# Fitting a nanobody to the acidic face of a HicB antitoxin

The chemical problem at this site was how to cover a hydrophobic patch hemmed in by carboxylates. Nonpolar side chains gain from being buried, whereas acidic ones pay for losing water unless they find a partner. The target was a type II toxin-antitoxin system HicB family antitoxin from Psychrobacter, and the binder was a nanobody. Every structure and outcome described here was computed rather than measured.

Target sequence: MSNLYPAKFEECFTEVEHSIGPDYHISDGFVVTFRDVPEANTQGDTFIEAAEMAQDALQTAMEFYDEDNKPRPKPSAAIHGDVMIDINSEVQSD

Starting nanobody: QVQLVESGGGLVQAGGSLRLSCAASGYSISGFNMGWYRQAPGKERELVAGIDRYGGFTYYADSVKGRFTISRDNAKNTVYLQMNSLKPEDTAVYYCAARERYGGGFDYWGQGTQVTVSS

Computed backbone of the complex, before any changes:
Amino acid sequence: MSNLYPAKFEECFTEVEHSIGPDYHISDGFVVTFRDVPEANTQGDTFIEAAEMAQDALQTAMEFYDEDNKPRPKPSAAIHGDVMIDINSEVQSD
Amino acid sequence: QVQLVESGGGLVQAGGSLRLSCAASGYSISGFNMGWYRQAPGKERELVAGIDRYGGFTYYADSVKGRFTISRDNAKNTVYLQMNSLKPEDTAVYYCAARERYGGGFDYWGQGTQVTVSS
Repeated sequence: MSNLYPAKFEECFTEVEHSIGPDYHISDGFVVTFRDVPEANTQGDTFIEAAEMAQDALQTAMEFYDEDNKPRPKPSAAIHGDVMIDINSEVQSD
Repeated sequence: QVQLVESGGGLVQAGGSLRLSCAASGYSISGFNMGWYRQAPGKERELVAGIDRYGGFTYYADSVKGRFTISRDNAKNTVYLQMNSLKPEDTAVYYCAARERYGGGFDYWGQGTQVTVSS
């Protein structure tokens, strides 16, 4: 449980000007934020890329907290719409 | 072979500002987490600020939070530390460091640049 952090994924759209007809929007990727680690902000062109970058940012955050001898932020409970990000892809350590 | 070269250090009055640069050569920093560390005489090297390889996370030691800003410019292969409201306690040799993966120590270190803050 301490390895899983709730993340909010928000899809971004770019307005595309159209020579005939109304302008329209196309997907411009995802932005990922963590309420428990508000300084971590990531994005990616696809959901999968954004999730990978979010995991990397979270891992990096935890490492810097450890290096500074500070306790890691505790993960809050998930709420509706959260995606859980695991800072450790391996379930065992040696 | 990676080389990291810090610059921008010097003597400054308390309350002043300096901008440190860390230029990398040998390959791109885009795959590296970057950090600034400092070491004052007779003290252990300490983390000052960090930034992840994608720029989505920045970290600051409590002693510099609100005064220092880390940033990176992957196109220029350079990492910066903007230091504002400098205090005599900030006097140290400042080192740039690079790390490719989570869970390891920093792989590459610069030789350092001296920052001296006079009261």

Numbering runs sequentially along each chain, without an antibody scheme. In the starting model, the binder's CDR2 loop laid Tyr54, Phe57 and Tyr59 along a largely helical surface around target Thr60 and Phe64. Binder Arg53, Arg99 and Asp62 added salt bridges. Each variant was built on the best design so far, called the baseline.

## CDR3 and CDR2 along the target helix

The first variant was p.Tyr102Leu/p.Phe106Leu, in CDR3, where Tyr102 lay against target Gln59 and Glu63, and Phe106 against target Phe64. When the pair was introduced, predicted binding improved, and this became the baseline. Leu102 kept the Glu63 contact, Leu106 had no consistent partner, and binder Phe57 traded target Thr60 for Val37. Both CDR3 rings appeared dispensable, although the contacts did not explain the gain.

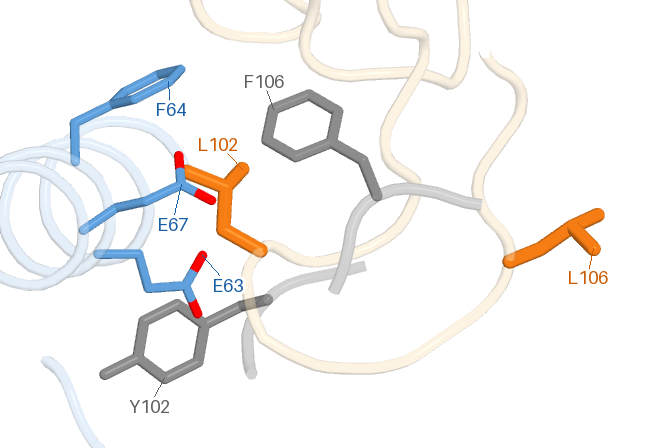
The p.Tyr102Leu/p.Phe106Leu changes near target Glu63, Phe64 and Glu67 (blue), with old side chains (gray) overlaid on the pose of the new (orange). In every panel, a dashed line is a polar contact in that particular model; the discussion ignores those that don't recur across predictions.

In p.Tyr54Phe/p.Gly56Asp/p.Leu102Phe, Tyr54 had covered target Met53 and Asp56, Gly56 had shared a backbone hydrogen bond with target Asn41, and Leu102 had met target Glu63. The variant was predicted to perform far worse than the baseline. No reliable pose emerged. Adding a carboxylate beside an acidic surface was one plausible cause.

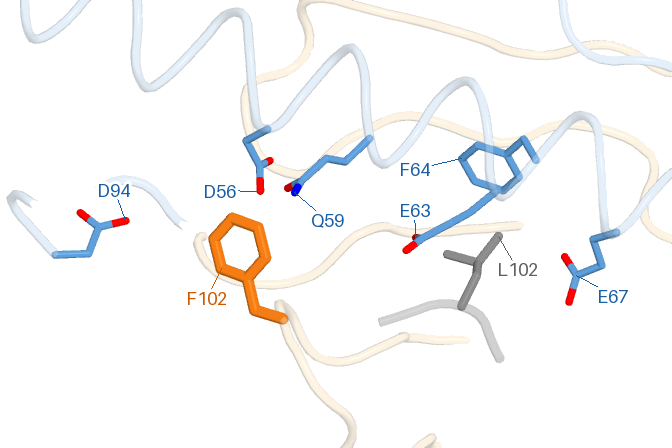
The p.Leu102Phe change on the earlier pose, near target Gln59, Glu63 and Phe64.

Next came p.Gly50Ala/p.Tyr59Met/p.Arg101Thr. Gly50 grazed target Phe64, and Arg101 formed a salt bridge with target Asp56. Tyr59 rested on target Phe64, Tyr65 and Asp68, hydrogen-bonding to the last. Predicted affinity sank far below the baseline, and the binder's placement was uncertain. Losing the ring, its hydroxyl or the positive charge could each have contributed.

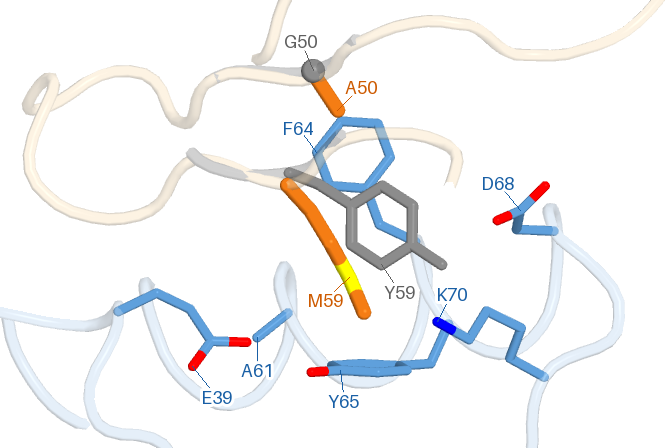
The p.Tyr59Met/p.Gly50Ala changes on the earlier pose, near target Phe64, Tyr65 and Asp68.

## CDR2 over the hydrophobic patch

The variant p.Asp52Asn/p.Phe57Leu/p.Leu106Tyr altered Asp52, which touched target Thr60 close to the like-charged target Asp56, and the unengaged Leu106. It also replaced Phe57, which covered target Val37, Glu39, Ala40, Ala61 and Phe64. The modelled effect was to reduce binding sharply. Without a trustworthy structure, I could not apportion the loss.

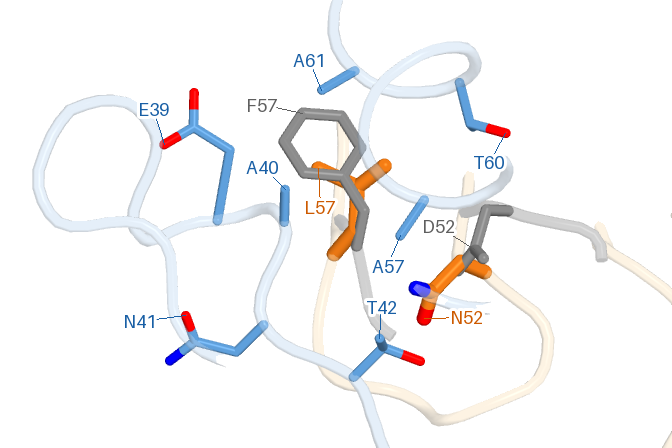
The p.Phe57Leu/p.Asp52Asn changes near target Glu39, Ala40, Thr60 and Ala61.

In p.Gly56Ser/p.Phe57Leu/p.Leu106Tyr, the same changes at 57 and 106 accompanied replacement of the glycine bonded to target Asn41. Computed binding came out much weaker than for the baseline, with no settled pose. Suspicion fell on the shared combination of Leu57 and Tyr106, though on neither residue individually.

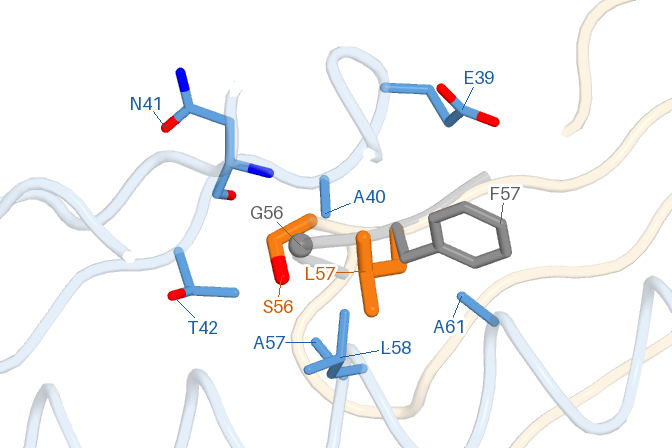
The p.Phe57Leu/p.Gly56Ser changes on the earlier pose, near target Ala40, Asn41 and Thr42.

The changes p.Gly50Ser/p.Tyr54His/p.Tyr59Gln affected the glycine beside target Phe64 and the tyrosines over target Met53 and Tyr65. Together they were expected to lower affinity greatly. The new contacts could not be read reliably, but smaller, more polar side chains may have covered those hydrophobic residues poorly.

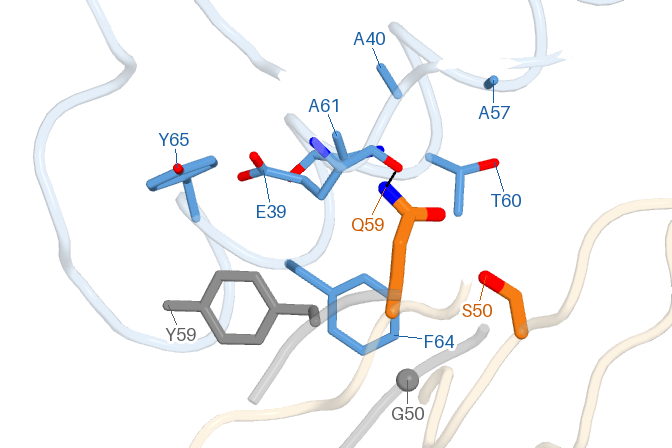
The p.Tyr59Gln/p.Gly50Ser changes near target Ala61, Phe64 and Tyr65.

The pair p.Asp52Asn/p.Leu106Tyr neutralized the aspartate on target Thr60 and enlarged the idle leucine. When it was introduced, predicted binding weakened. Asn52 still met Thr60, as binder Phe57 now did, and Tyr106 found no lasting partner. The backbone bond to target Asn41 disappeared, along with the packing of binder Asn33 on target Thr60 and binder Tyr37 on target Glu67. These losses may have outweighed any relief of charge repulsion.

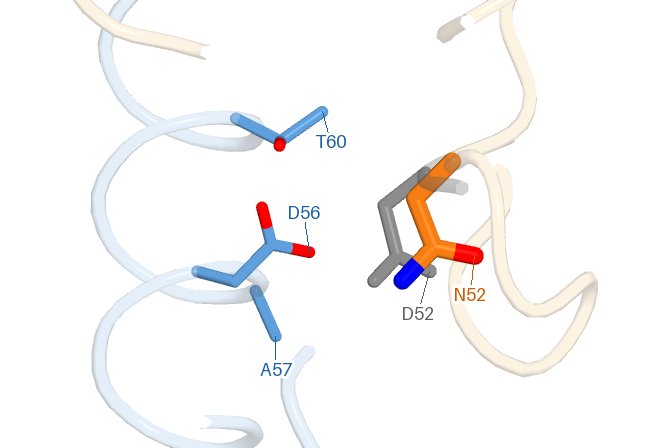
The p.Asp52Asn change near target Asp56, Ala57 and Thr60.

In p.Tyr54Lys/p.Phe57Asn/p.Arg99Asn, the old residues supplied a ring on target Met53, another on the central patch, and a salt bridge to target Glu67. The variant performed far worse than the baseline in the prediction and could not be placed with confidence. It probably gave up hydrophobic burial and charge pairing at once.

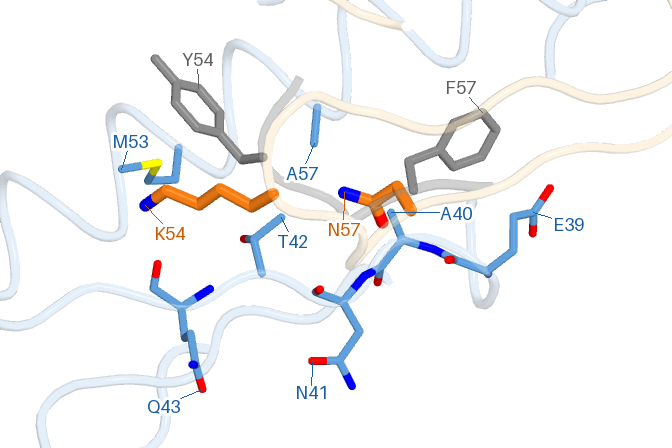
The p.Phe57Asn/p.Tyr54Lys changes on the earlier pose, near target Glu39, Ala40 and Met53.

The variant p.Gly56Ser/p.Leu106Tyr revisited the glycine bonded to target Asn41 and the leucine without a partner. Its predicted affinity fell below the baseline. Ser56 only brushed target Glu39, Asn41, Thr42 and Ala57, while Tyr106 stayed unengaged. Binder Phe57 gained target Thr60, but binder Asn33, Tyr37 and Arg53 lost packing contacts. The resemblance to p.Asp52Asn/p.Leu106Tyr suggested an indirect cost from Tyr106.

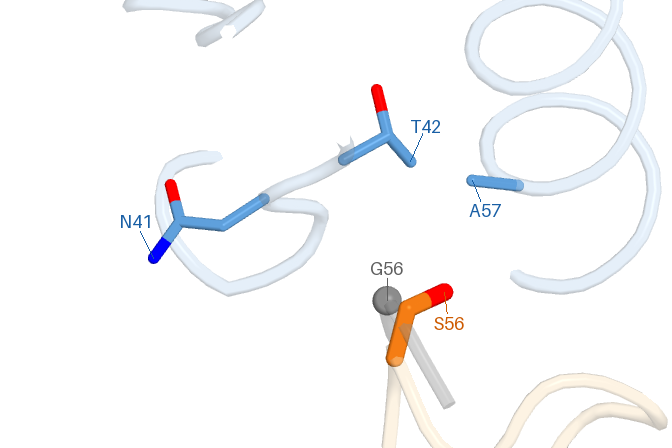
The p.Gly56Ser change near target Asn41, Thr42 and Ala57.

## The patch and its acidic rim

In p.Gly50Arg/p.Phe57Leu/p.Leu102Val, Gly50 had skimmed target Phe64, Phe57 had covered the patch, and Leu102 had leaned on target Glu63. The computed effect was a steep reduction in binding, without a dependable pose. A long, charged arginine may not have fitted where glycine sat beside a ring.

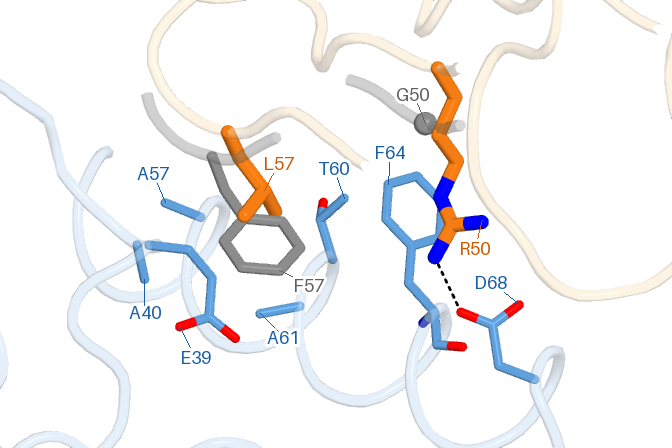
The p.Phe57Leu/p.Gly50Arg changes near target Thr60, Ala61 and Phe64.

The variant p.Asn33Tyr/p.Asp52Tyr/p.Arg101Met replaced CDR1's Asn33 and CDR2's Asp52, both against target Thr60, and the arginine paired with target Asp56. Predicted binding came out far weaker than for the baseline. The geometry was unresolved, so crowding at Thr60 and the missing charge remained only possible explanations.

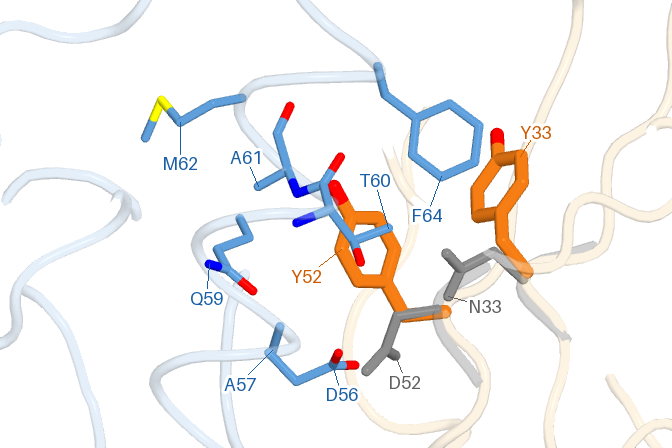
The p.Asp52Tyr/p.Asn33Tyr changes on the earlier pose, near target Asp56, Gln59 and Thr60.

With p.Phe57Arg/p.Arg99Gly/p.Leu102Phe, the contacts involved were the central patch, the salt bridge to target Glu67 and the packing against target Glu63. These changes were expected to lower affinity severely, and no convincing complex formed. Even on an acidic target, arginine was probably a poor match for alanine methyl groups, and glycine could not replace the bridge.

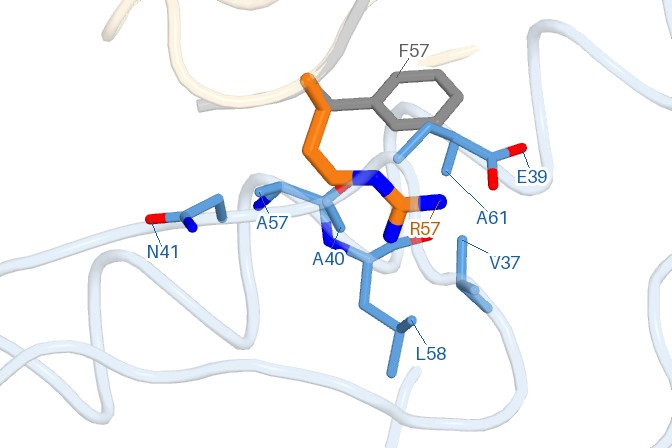
The p.Phe57Arg change on the earlier pose, near target Val37, Glu39, Ala40 and Ala61.

Next, p.Tyr54His/p.Tyr59Met/p.Arg101Lys exchanged the tyrosines on target Met53 and Tyr65 and the arginine at target Asp56. When these entered the baseline, modelled binding weakened greatly and the pose became unreliable. Since lysine preserved the charge, I suspected the lost tyrosines, though neither was tested alone.

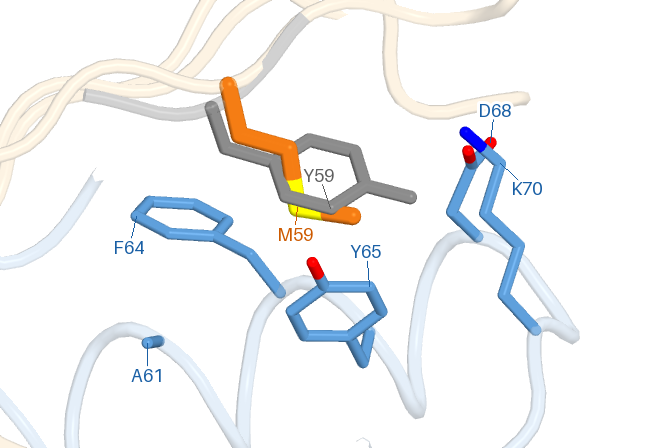
The p.Tyr59Met change near target Phe64, Tyr65 and Asp68.

The pair p.Phe57Leu/p.Leu106Tyr took the ring off the central patch and added one at a position lacking stable contact. It was predicted to perform far worse than the baseline, with no clear binding mode. Tyr106 variants that kept Phe57 had suffered less, so Leu57 seemed costly at least in this company.

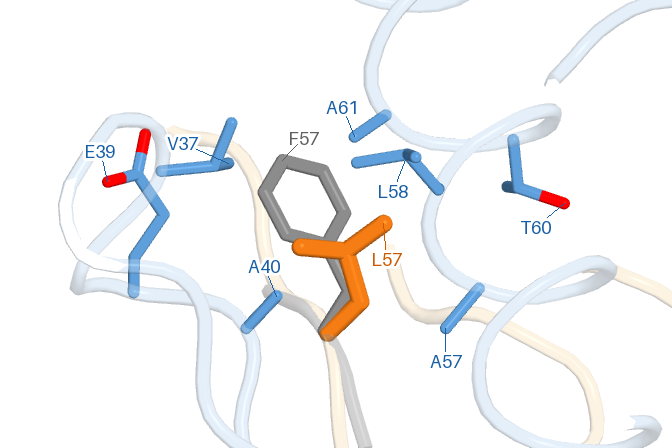
The p.Phe57Leu change on the earlier pose, near target Val37, Ala40 and Ala61.

In p.Arg53Phe/p.Tyr59Phe, Arg53 had packed and paired with target Asp56, while Tyr59 had hydrogen-bonded to target Asp68. Predicted affinity dropped far below the baseline. No pose was credible, but phenylalanine could supply neither polar interaction, which may have left both carboxylates poorly satisfied.

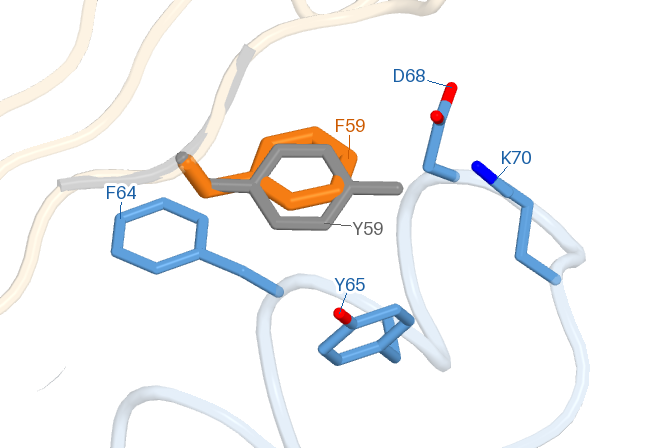
The p.Tyr59Phe change on the earlier pose, near target Phe64, Tyr65 and Asp68.

## CDR1 and its neighbors around target Thr60

The variant p.Gly31Ser/p.Gly56Ser/p.Phe57Leu changed a CDR1 glycine with no regular target contact, the glycine bonded to target Asn41, and the ring on the patch. Its predicted effect was to improve binding, and it became the baseline.

Ser31 remained unengaged and Ser56 just grazed target Thr42. Leu57 lost target Val37 but kept Glu39, Ala40, Ala61 and Phe64 and added Ala57 and Thr60. Binder Arg101 gained a hydrogen bond to target Gln59, while binder Asn33, Tyr37 and Arg53 lost packing. The branched leucine may have seated well against the helix. Because the same CDR2 pair had fared badly with Gly31 and Tyr106, its value apparently depended on one or both of those positions.

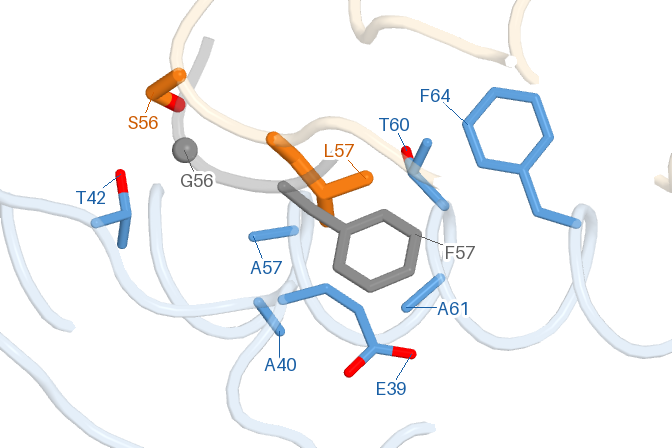
The p.Phe57Leu/p.Gly56Ser changes near target Thr42, Ala57, Thr60 and Phe64.

In p.Asn33Trp/p.Asp52Asn/p.Glu100Tyr, Asn33 had lightly touched target Thr60 and Glu63, Asp52 had sat near target Asp56, and Glu100 had lacked a steady partner. Computed binding came out much weaker than for the new baseline, and the pose was indeterminate. As with tyrosine earlier, a large ring at binder position 33 may have lacked room.

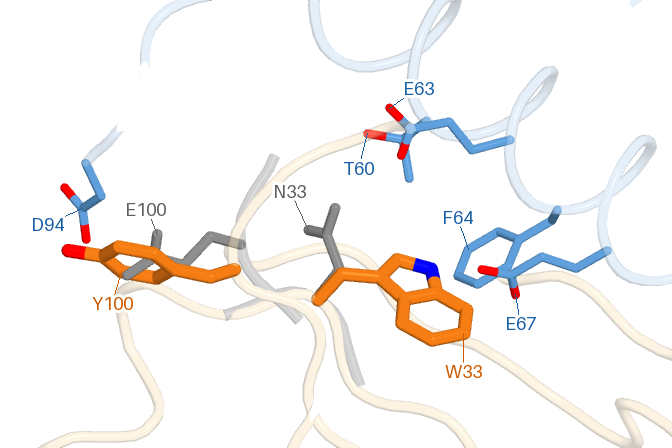
The p.Glu100Tyr/p.Asn33Trp changes on the earlier pose, near target Thr60, Glu63 and Phe64.

The variant p.Asn33Ser/p.Asp52Asn/p.Arg101Lys altered the same asparagine and aspartate. It also replaced Arg101, which by then bridged target Asp56 and Glu63 and hydrogen-bonded to target Gln59, Thr60 and the Asp56 backbone. The changes were expected to raise affinity, and they were kept.

Ser33 only skimmed target Thr60, and Lys101 held no persistent contact. Asn52 lay against Thr60 and hydrogen-bonded to target Asp56, on which binder Arg53 and Tyr54 gained packing. Turning a repulsion into a hydrogen bond plausibly offset the lost arginine network. However, Asn52 had also appeared in poorer variants, so the gain belonged to the combination.

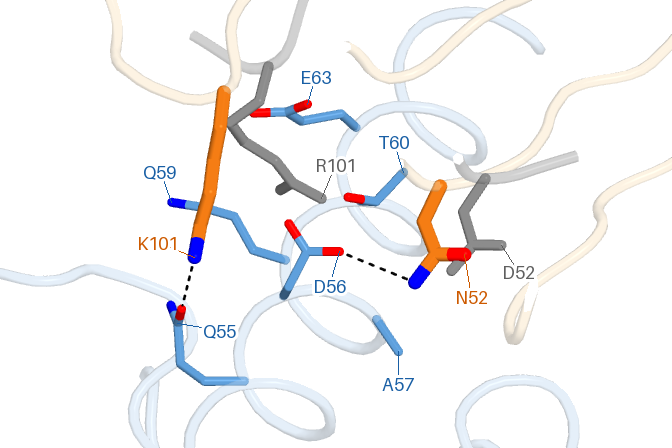
The p.Arg101Lys/p.Asp52Asn changes near target Asp56, Gln59, Thr60 and Glu63.

## The assembled interface

That variant was the best overall, carrying p.Gly31Ser/p.Asn33Ser/p.Asp52Asn/p.Gly56Ser/p.Phe57Leu/p.Arg101Lys/p.Tyr102Leu/p.Phe106Leu. It was predicted to bind far better than the starting nanobody, with moderate confidence in the modelled interface.

Final nanobody: QVQLVESGGGLVQAGGSLRLSCAASGYSISSFSMGWYRQAPGKERELVAGINRYGSLTYYADSVKGRFTISRDNAKNTVYLQMNSLKPEDTAVYYCAAREKLGGGLDYWGQGTQVTVSS

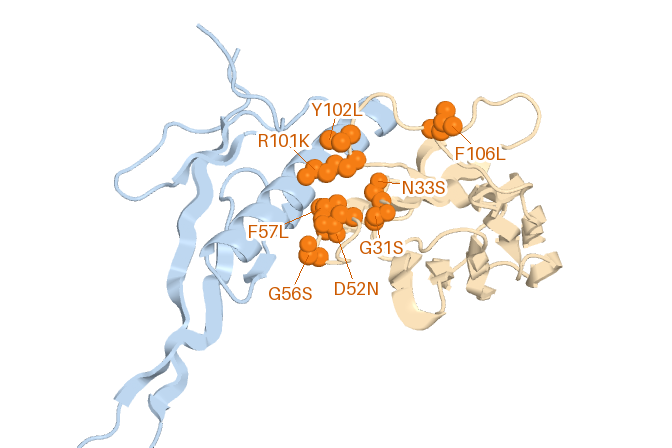
The whole final complex, with the target pale blue, the binder pale orange and side chains differing from the start as orange spheres.

The predictions favored an interface carried mainly by CDR2. At its center they preferred a hydrophobic residue at binder position 57, leucine in the best combination, against target Ala57, Thr60, Ala61 and Phe64, with framework Leu47 also covering Phe64. On either side, binder Tyr54 covered target Met53, and binder Tyr59 combined aromatic packing with a hydrogen bond to target Asp68. Every variant replacing either tyrosine fared far worse, though always alongside other changes.

Around that center, the models favored complementary polar groups: binder Asn52 and Arg53 for target Asp56, binder Tyr37 and Arg99 for target Glu67, and binder Asp62 for target Lys70. They also favored a small residue at binder position 33, glycine at 50, and leucines at 102 and 106. The disfavored combinations included those with a ring at 33, an acid at 56, a polar or charged residue at 57, tyrosine at 106, or loss of Arg53 or Arg99. Since no change was made alone, these preferences are best applied together.